Substitutions in a helical minibinder against a CopG family transcriptional regulator

A surface rich in arginine and lysine, interspersed with aromatic rings and exposed backbone, poses a mixed chemical problem: a binder must accommodate charge, cover nonpolar patches and replace the water it strips from polar groups. Here that surface belongs to a CopG family transcriptional regulator from Bacillaceae, possibly one domain of it, and the binder has 67 residues.

Target sequence: MTLNPIFRKDIPKEMVNPNVRNNPVDKPKRATRSDKKVHIKIPLTLEERQLVRKVAREKKMYPTHLCTYLIKRGLQLGTQFPAFDYPSNSDKSYPAKLDQLTTEKIDSLTIDWDCSRRQAAHRILITMLKAEGID

Starting binder: SSGLSADELYLAEREEMLEDELATWIEFYQDGEADGHATEKEFEDFLEEYKEMREEFLEMKRRILAQ

In silico complex, binder last:
């Protein structure tokens, strides 16, 4: 019988900076500030990502600004948001950088839709992309 | 006029948006929060896209300023 796995489970976490001299410095606070923005990662299929780029060029925006703009606009308009397939396995994404008010509205929808922030943001974004990208 | 021309204002706005796009991705890569952050691969792919966007902006700026 070997104990190798057990030995490895002992931790040496990366608290390897045990050389704590004296760390008088405060950690970053968790305090919520009204000027803090939240990044929400929005996974996208290749086709969806290309649609973001196309619509961004048409509106003379960059992709991240477009994603943020469309999410805020969809929430302001109160549009109905149909369900879309969520690309959980995609390695493509854009961030949306959202203020506290918008994030709170998304959080309310995550409860209604029983989903994650990313899934809610994706659903809103794709709804708005299809509305703006209707040819 | 003592202000910026319409073209100069447009260029300034476009440059600010481009810089903000880069800053957003740096934050998304370095300081991502509970709702995800960029992987190294995603950030590298963004940098290729950003290089294209920046080159397009610089070309437009050069044309406009050269009249």
């Amino acid at each position: 019988m070997t104990l190798n796995p057990i030995f490895r489970k002992d931790i040496p976490k990366e608290m390897v900076n045990p050389n704590v001299r004296n760390n008088p410095v405060d950690k970053p606070k968790r305090a919520t500030r009204s000027d803090k923005k939240v990044h929400i990662k929005i996974p996208l299929t290749l086709e969806e990502r290309q649609l973001v780029r196309k619509v961004a060029r048409e509106k003379k925006m960059y992709p991240t600004h477009l994603c943020t703009y469309l999410i805020k606009r969809g929430l302001q308009l109160g549009t109905q948001f149909p369900a879309f397939d969520y690309p959980s396995n995609s390695d493509k994404s854009y961030p949306a950088k959202l203020d506290q008010l918008t994030t709170e509205k998304i959080d309310s929808l995550t409860i209604d839709w029983d989903c994650s922030r990313r899934q809610a943001a994706h659903r809103i974004l794709i709804t708005m992309l299809k509305a703006e990208g209707i040819d | 006029s003592s202000g910026l021309s319409a073209d100069e204002l447009y260029l300034a706005e476009r440059e600010e948006m481009l810089e903000d796009e880069l800053a957003t991705w740096i934050e998304f890569y370095q300081d991502g929060e509970a709702d995800g952050h960029a992987t190294e691969k995603e950030f590298e792919d963004f940098l290729e896209e950003y290089k294209e966007m920046r080159e397009e902006f610089l070309e437009m700026k050069r044309r406009i300023l050269a009249q």

All structures and binding outcomes here come from computation rather than experiment. Each trial modifies the template, meaning the best design so far.

1. Versus the starting template, E21L in helix 1 with E49L in helix 2 is predicted to bind far worse. Binder E21 originally hydrogen-bonds to target T64 and H65, while binder E49 forms salt bridges with target R49 and R53 and a hydrogen bond with Y94. Leucine can supply none of these bonds, which may explain why no reliable complex emerges.

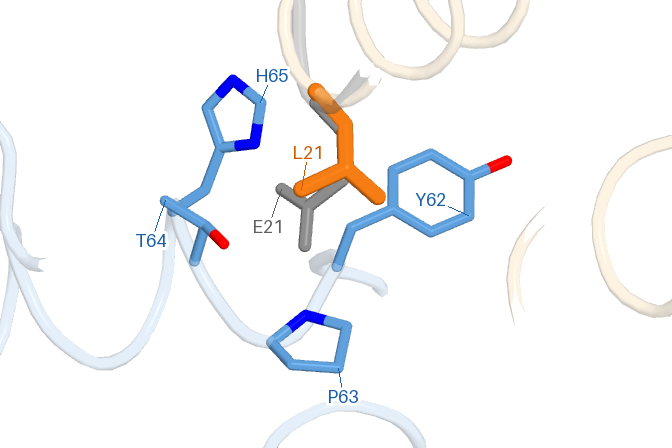
E21L overlaid on the template near target Y62, P63, T64 and H65, with the old side chain gray, the new one orange and target residues blue. Each close-up shows one of several predicted models, with close polar atoms joined by dashes; the text goes by what most predictions agree on, which may be fewer bonds.

2. With F28M in helix 1 and D35E in the loop, predicted binding is enhanced. Binder M28 keeps the contacts with target K41 and P95 and adds H39. The longer acid at binder position 35 retains the salt bridge to target R117 and now lies against R118. Added flexibility and reach may help, although the binder also shifts. Both substitutions enter the template.

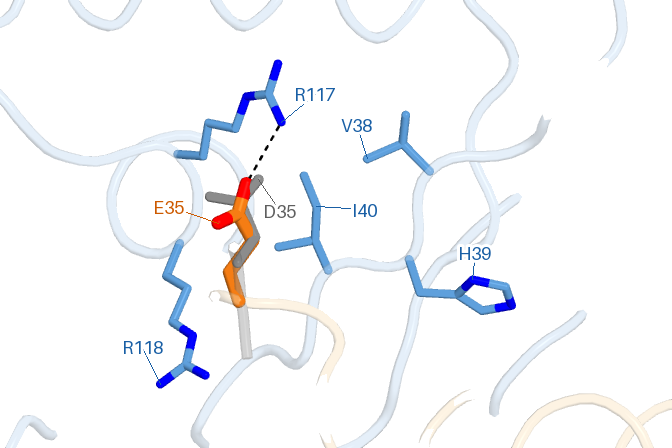
D35E beside target V38, H39, I40, R117 and R118.

3. Introducing E21A and E42K gives a steep decline in predicted binding, with no dependable pose. Alanine cannot accept hydrogen bonds from target T64 and H65 through its side chain, and the new lysine in helix 2 replaces an acid paired with target K41. Either loss could be responsible.

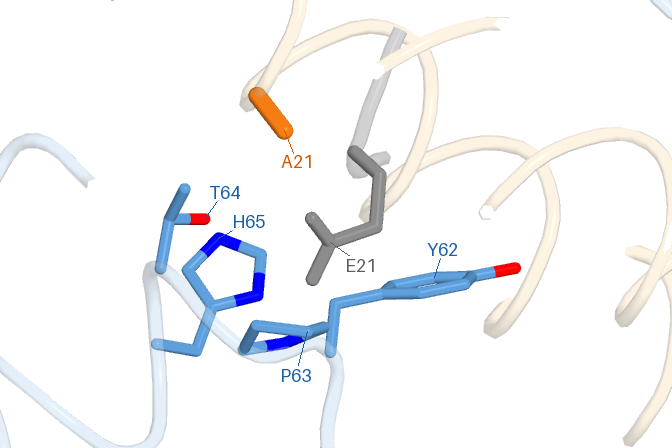
E21A beside target Y62, P63, T64 and H65.

4. Relative to the template, M17Q, A23E and T24V, all in helix 1, are together predicted to bind better. Binder Q17 stays against target Y62 and H65 and adds a hydrogen bond to the latter. Binder V24 rests on target H39, T64 and P95, which threonine only grazes, suggesting that this spot suits a nonpolar group. Binder E23 makes no lasting contact. All three are carried forward.

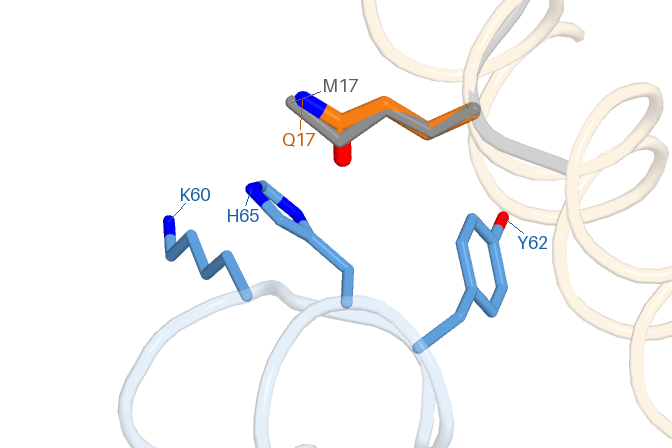
M17Q near target K60, Y62 and H65, with the old binder overlaid on the new pose.

5. In the presence of E35F and M53L, modelled binding is greatly diminished. The binder's loop residue gives up its backbone hydrogen bond with target K41 and its contact with R118, settling against H39. In helix 2, binder L53 keeps target Y62 but loses P63. A displaced loop, a shorter side chain at 53, or both may be the cause.

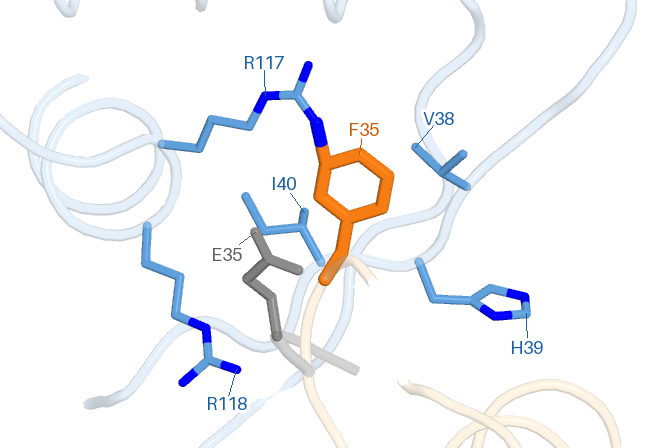
E35F beside target V38, H39, I40, R117 and R118.

6. Introducing E35F with binder K41R produces a large drop in predicted binding. This time binder F35 preserves the backbone bond to target K41, but lies on V38 and H39 instead of R118. Binder R41, in helix 2, only brushes target D91. Together with trial 5, this suggests that phenylalanine suits the arginine-lined patch poorly, although neither trial isolates it.

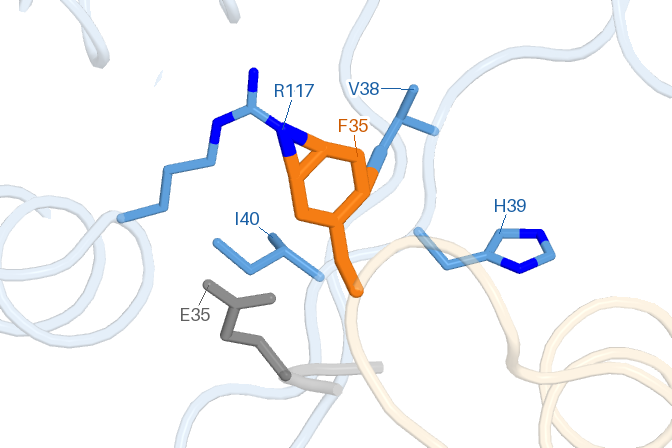
E35F near target V38, H39, I40 and R117, with the old binder overlaid on the new pose.

7. Against the template, the combination of E21L, M28F and E42S is predicted to bind much worse and cannot be placed reliably. It removes the carboxylates that engage target T64, H65 and K41, and reverts the methionine covering target H39 and P95. Since the starting design docks with phenylalanine there, the missing acids are the likelier cause.

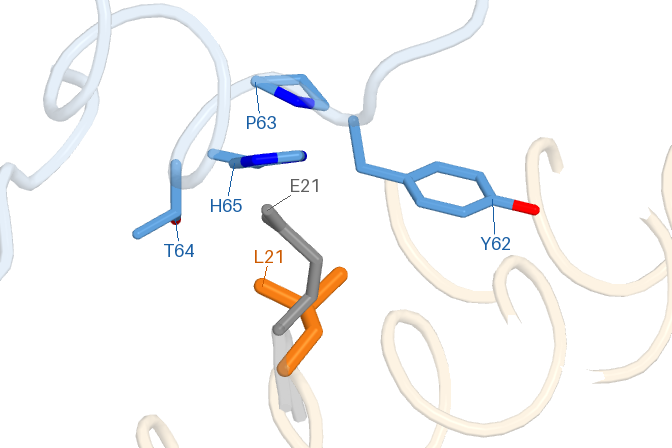
E21L overlaid on the template near target Y62, P63, T64 and H65.

8. With R14G and E49A present, predicted binding is sharply reduced, and the pose is uncertain. Binder R14, in helix 1, normally lies along target K60 and Y62 and hydrogen-bonds to the K60 backbone. Glycine removes that side chain and may loosen the helix, while alanine at 49 forfeits the bonds to target R49 and Y94.

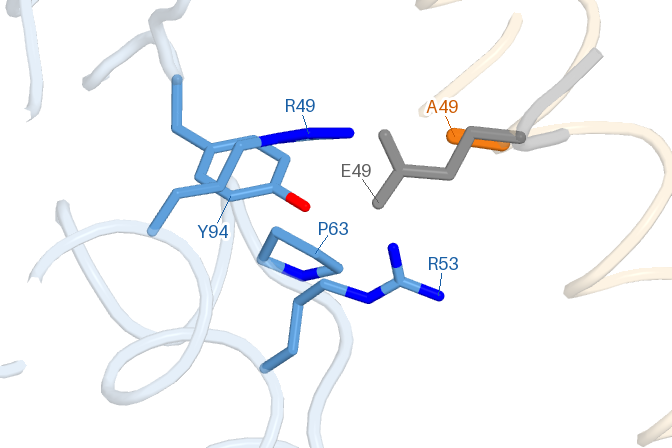
E49A overlaid on the template near target R49, R53, P63 and Y94.

9. Introducing L18V and W25Y brings a large decline in computed binding, without a credible complex. In helix 1 of the template, L18 contacts target Y62 and binder W25 covers target P95. Both replacements are smaller and may leave these rings poorly covered; valine also favors helices less than leucine does.

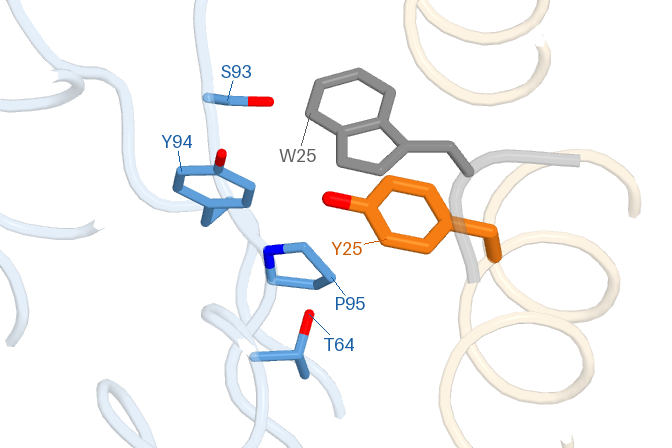
W25Y beside target T64, S93, Y94 and P95.

10. Versus the template, L47I with E49K is expected to bind far worse, and no dependable pose results. Binder L47, in helix 2, has no persistent target contact, so suspicion falls on the charge reversal, which would put lysine beside target R49. An effect of isoleucine on the binder's fold remains possible.

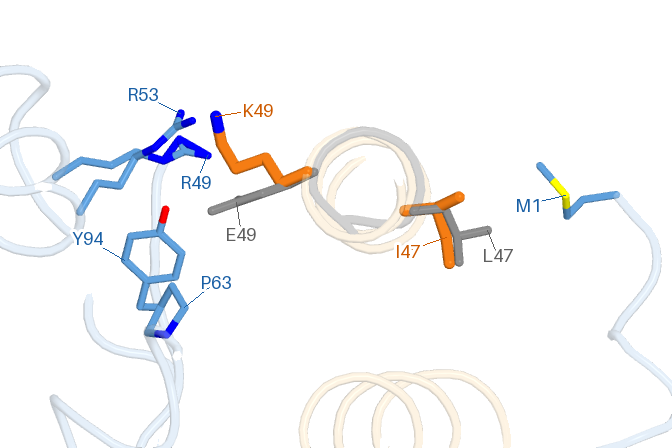
E49K and L47I overlaid on the template, with target M1, R49, R53, P63 and Y94.

11. In the presence of E42K and E52R, predicted binding is much weaker, and placement is unreliable. The original helix 2 glutamates pair with target K41 and R53, respectively. Making both positions cationic probably turns attraction into repulsion along this basic surface.

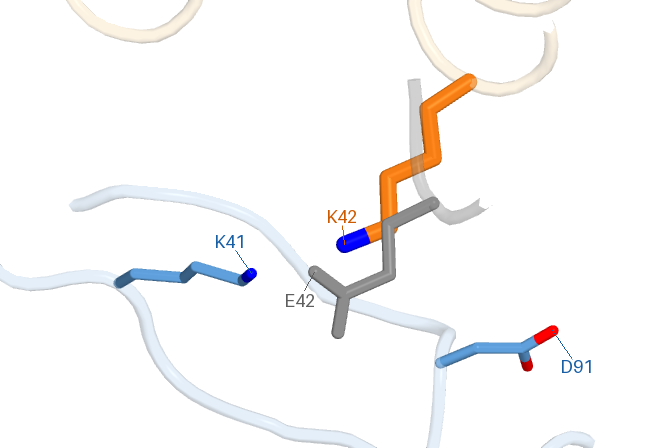
E42K beside target K41 and D91.

12. Introducing R14K, E21G and L47V leads to a steep fall in modelled binding. Binder K14 keeps the hydrogen bond to the backbone of target K60 but no longer lies against K60 or Y62. Binder G21 scarcely reaches target T64, and binder V47 stays out of the interface. The shifted binder gains contacts with target K97, which apparently cannot offset losses that include the glutamate's hydrogen bonds.

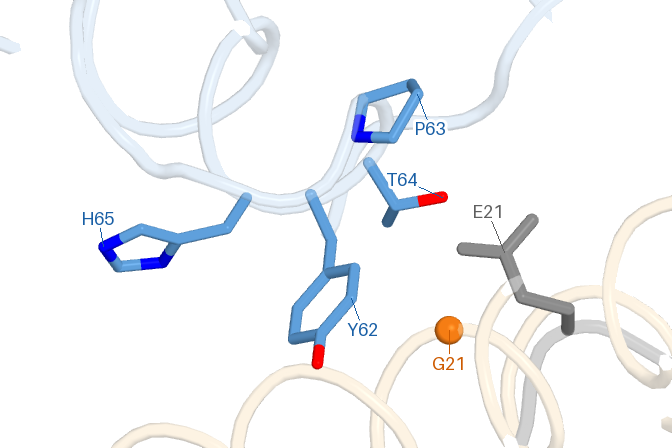
E21G beside target Y62, P63, T64 and H65.

13. Compared with the template, a variant carrying R14Y, E21P and E52T is predicted to bind far worse and has no trustworthy pose. The side chains that bond to target K60, T64, H65 and R53 are replaced at once. Proline is also likely to distort helix 1.

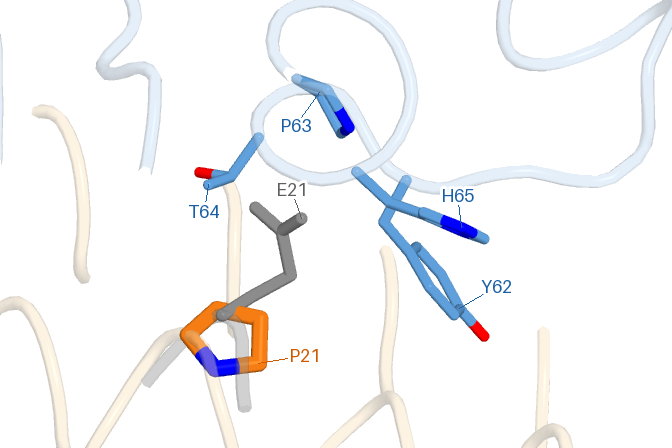
E21P overlaid on the template near target Y62, P63, T64 and H65.

14. With Q17W and D20F in helix 1, predicted binding is enhanced. Binder W17 sacrifices a hydrogen bond but still covers target Y62 and H65. Binder F20 meets target T64, H65 and K97, where the template's aspartate has no stable contact. As the pose adjusts, binder E23 and V24 also engage target K97, and binder R14 hydrogen-bonds to target Y62. Greater burial by aromatic rings plausibly contributes, and both substitutions are kept.

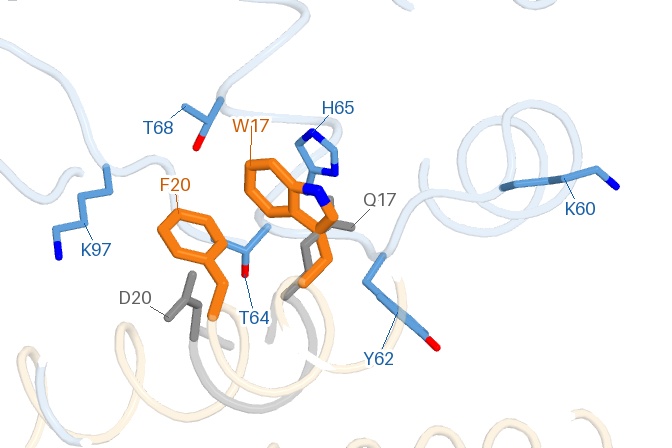
Q17W and D20F beside target K60, Y62, T64, H65, T68 and K97.

15. Introducing R14M and G36A gives essentially no shift in predicted binding, so the template stands. Binder M14 retains only the packing against target Y62. In the loop, binder A36 contacts target H39, while binder E35 loses its backbone bond to target K41 and its salt bridge to R117. The contacts do not clearly explain why these losses cost so little.

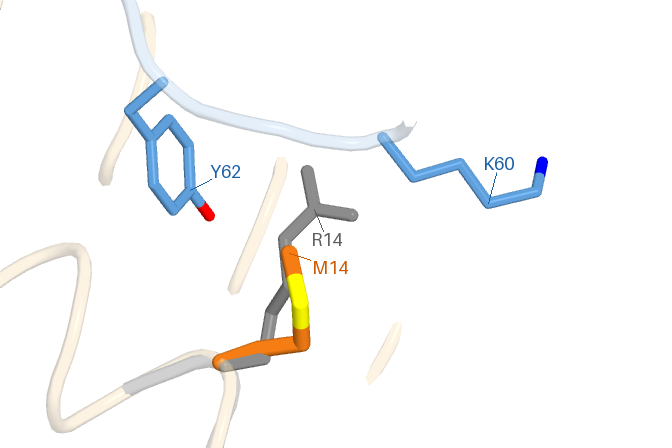
R14M near target K60 and Y62, with the old binder overlaid on the new pose.

16. Versus the template, R14H, E15K and E21Q are together predicted to bind far worse, leaving no reliable complex. Glutamine matches glutamate in size but is neutral, so it should accept weaker hydrogen bonds from the backbone of target T64 and H65. Histidine may also fit target Y62 less well, and binder position 15, though without a steady contact, adds positive charge against a basic target.

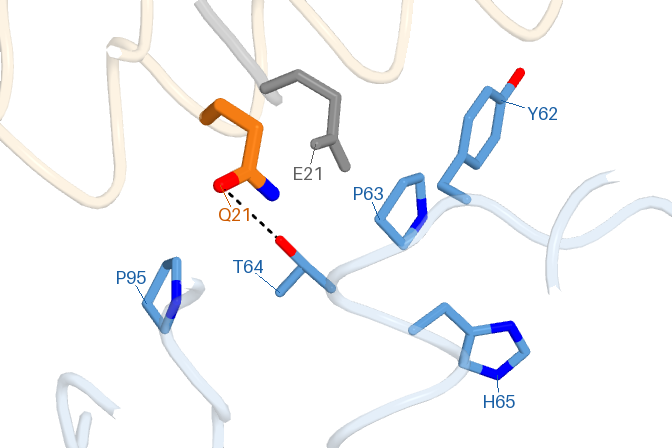
E21Q beside target Y62, P63, T64, H65 and P95.

The best design is that of trial 14, carrying M17W, D20F, A23E, T24V, F28M and D35E relative to the start. It is predicted to bind far better than the starting binder, and its interface is modelled with confidence.

Final binder: SSGLSADELYLAEREEWLEFELEVWIEMYQDGEAEGHATEKEFEDFLEEYKEMREEFLEMKRRILAQ

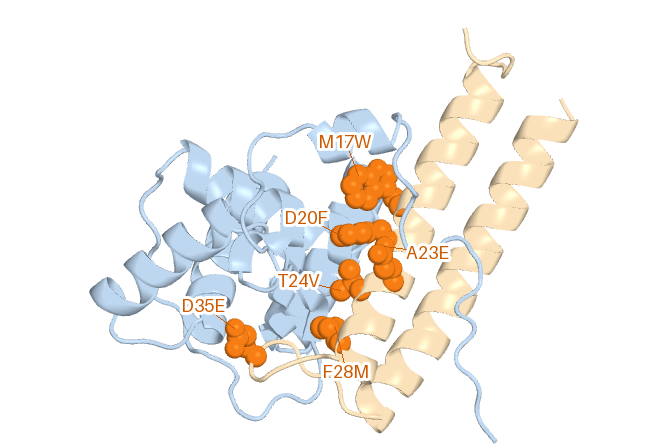
The final complex, with the target pale blue, the binder pale orange and side chains that differ from the start as orange spheres.

The predictions favor a binder whose first helix presents a glutamate amid nonpolar side chains. Binder E21 accepts hydrogen bonds from the backbone of target T64 and H65, and every variant replacing it fares far worse, though always alongside other substitutions. Around it, the favored design has aromatics at 17 and 20 over target H65, leucine at 18 on target Y62, and valine, tryptophan and methionine at 24, 25 and 28 around target P95. Binder position 14 appears to accept arginine or methionine against target Y62.

Elsewhere the predictions favor acids, with binder E35 near target R117 and R118, binder E42 against target K41, and binder E49 between target R49 and Y94. They argue against neutralizing or reversing the interface acids of helix 2, placing phenylalanine at 35, shrinking 18 and 25 together, and putting glycine or proline into helix 1.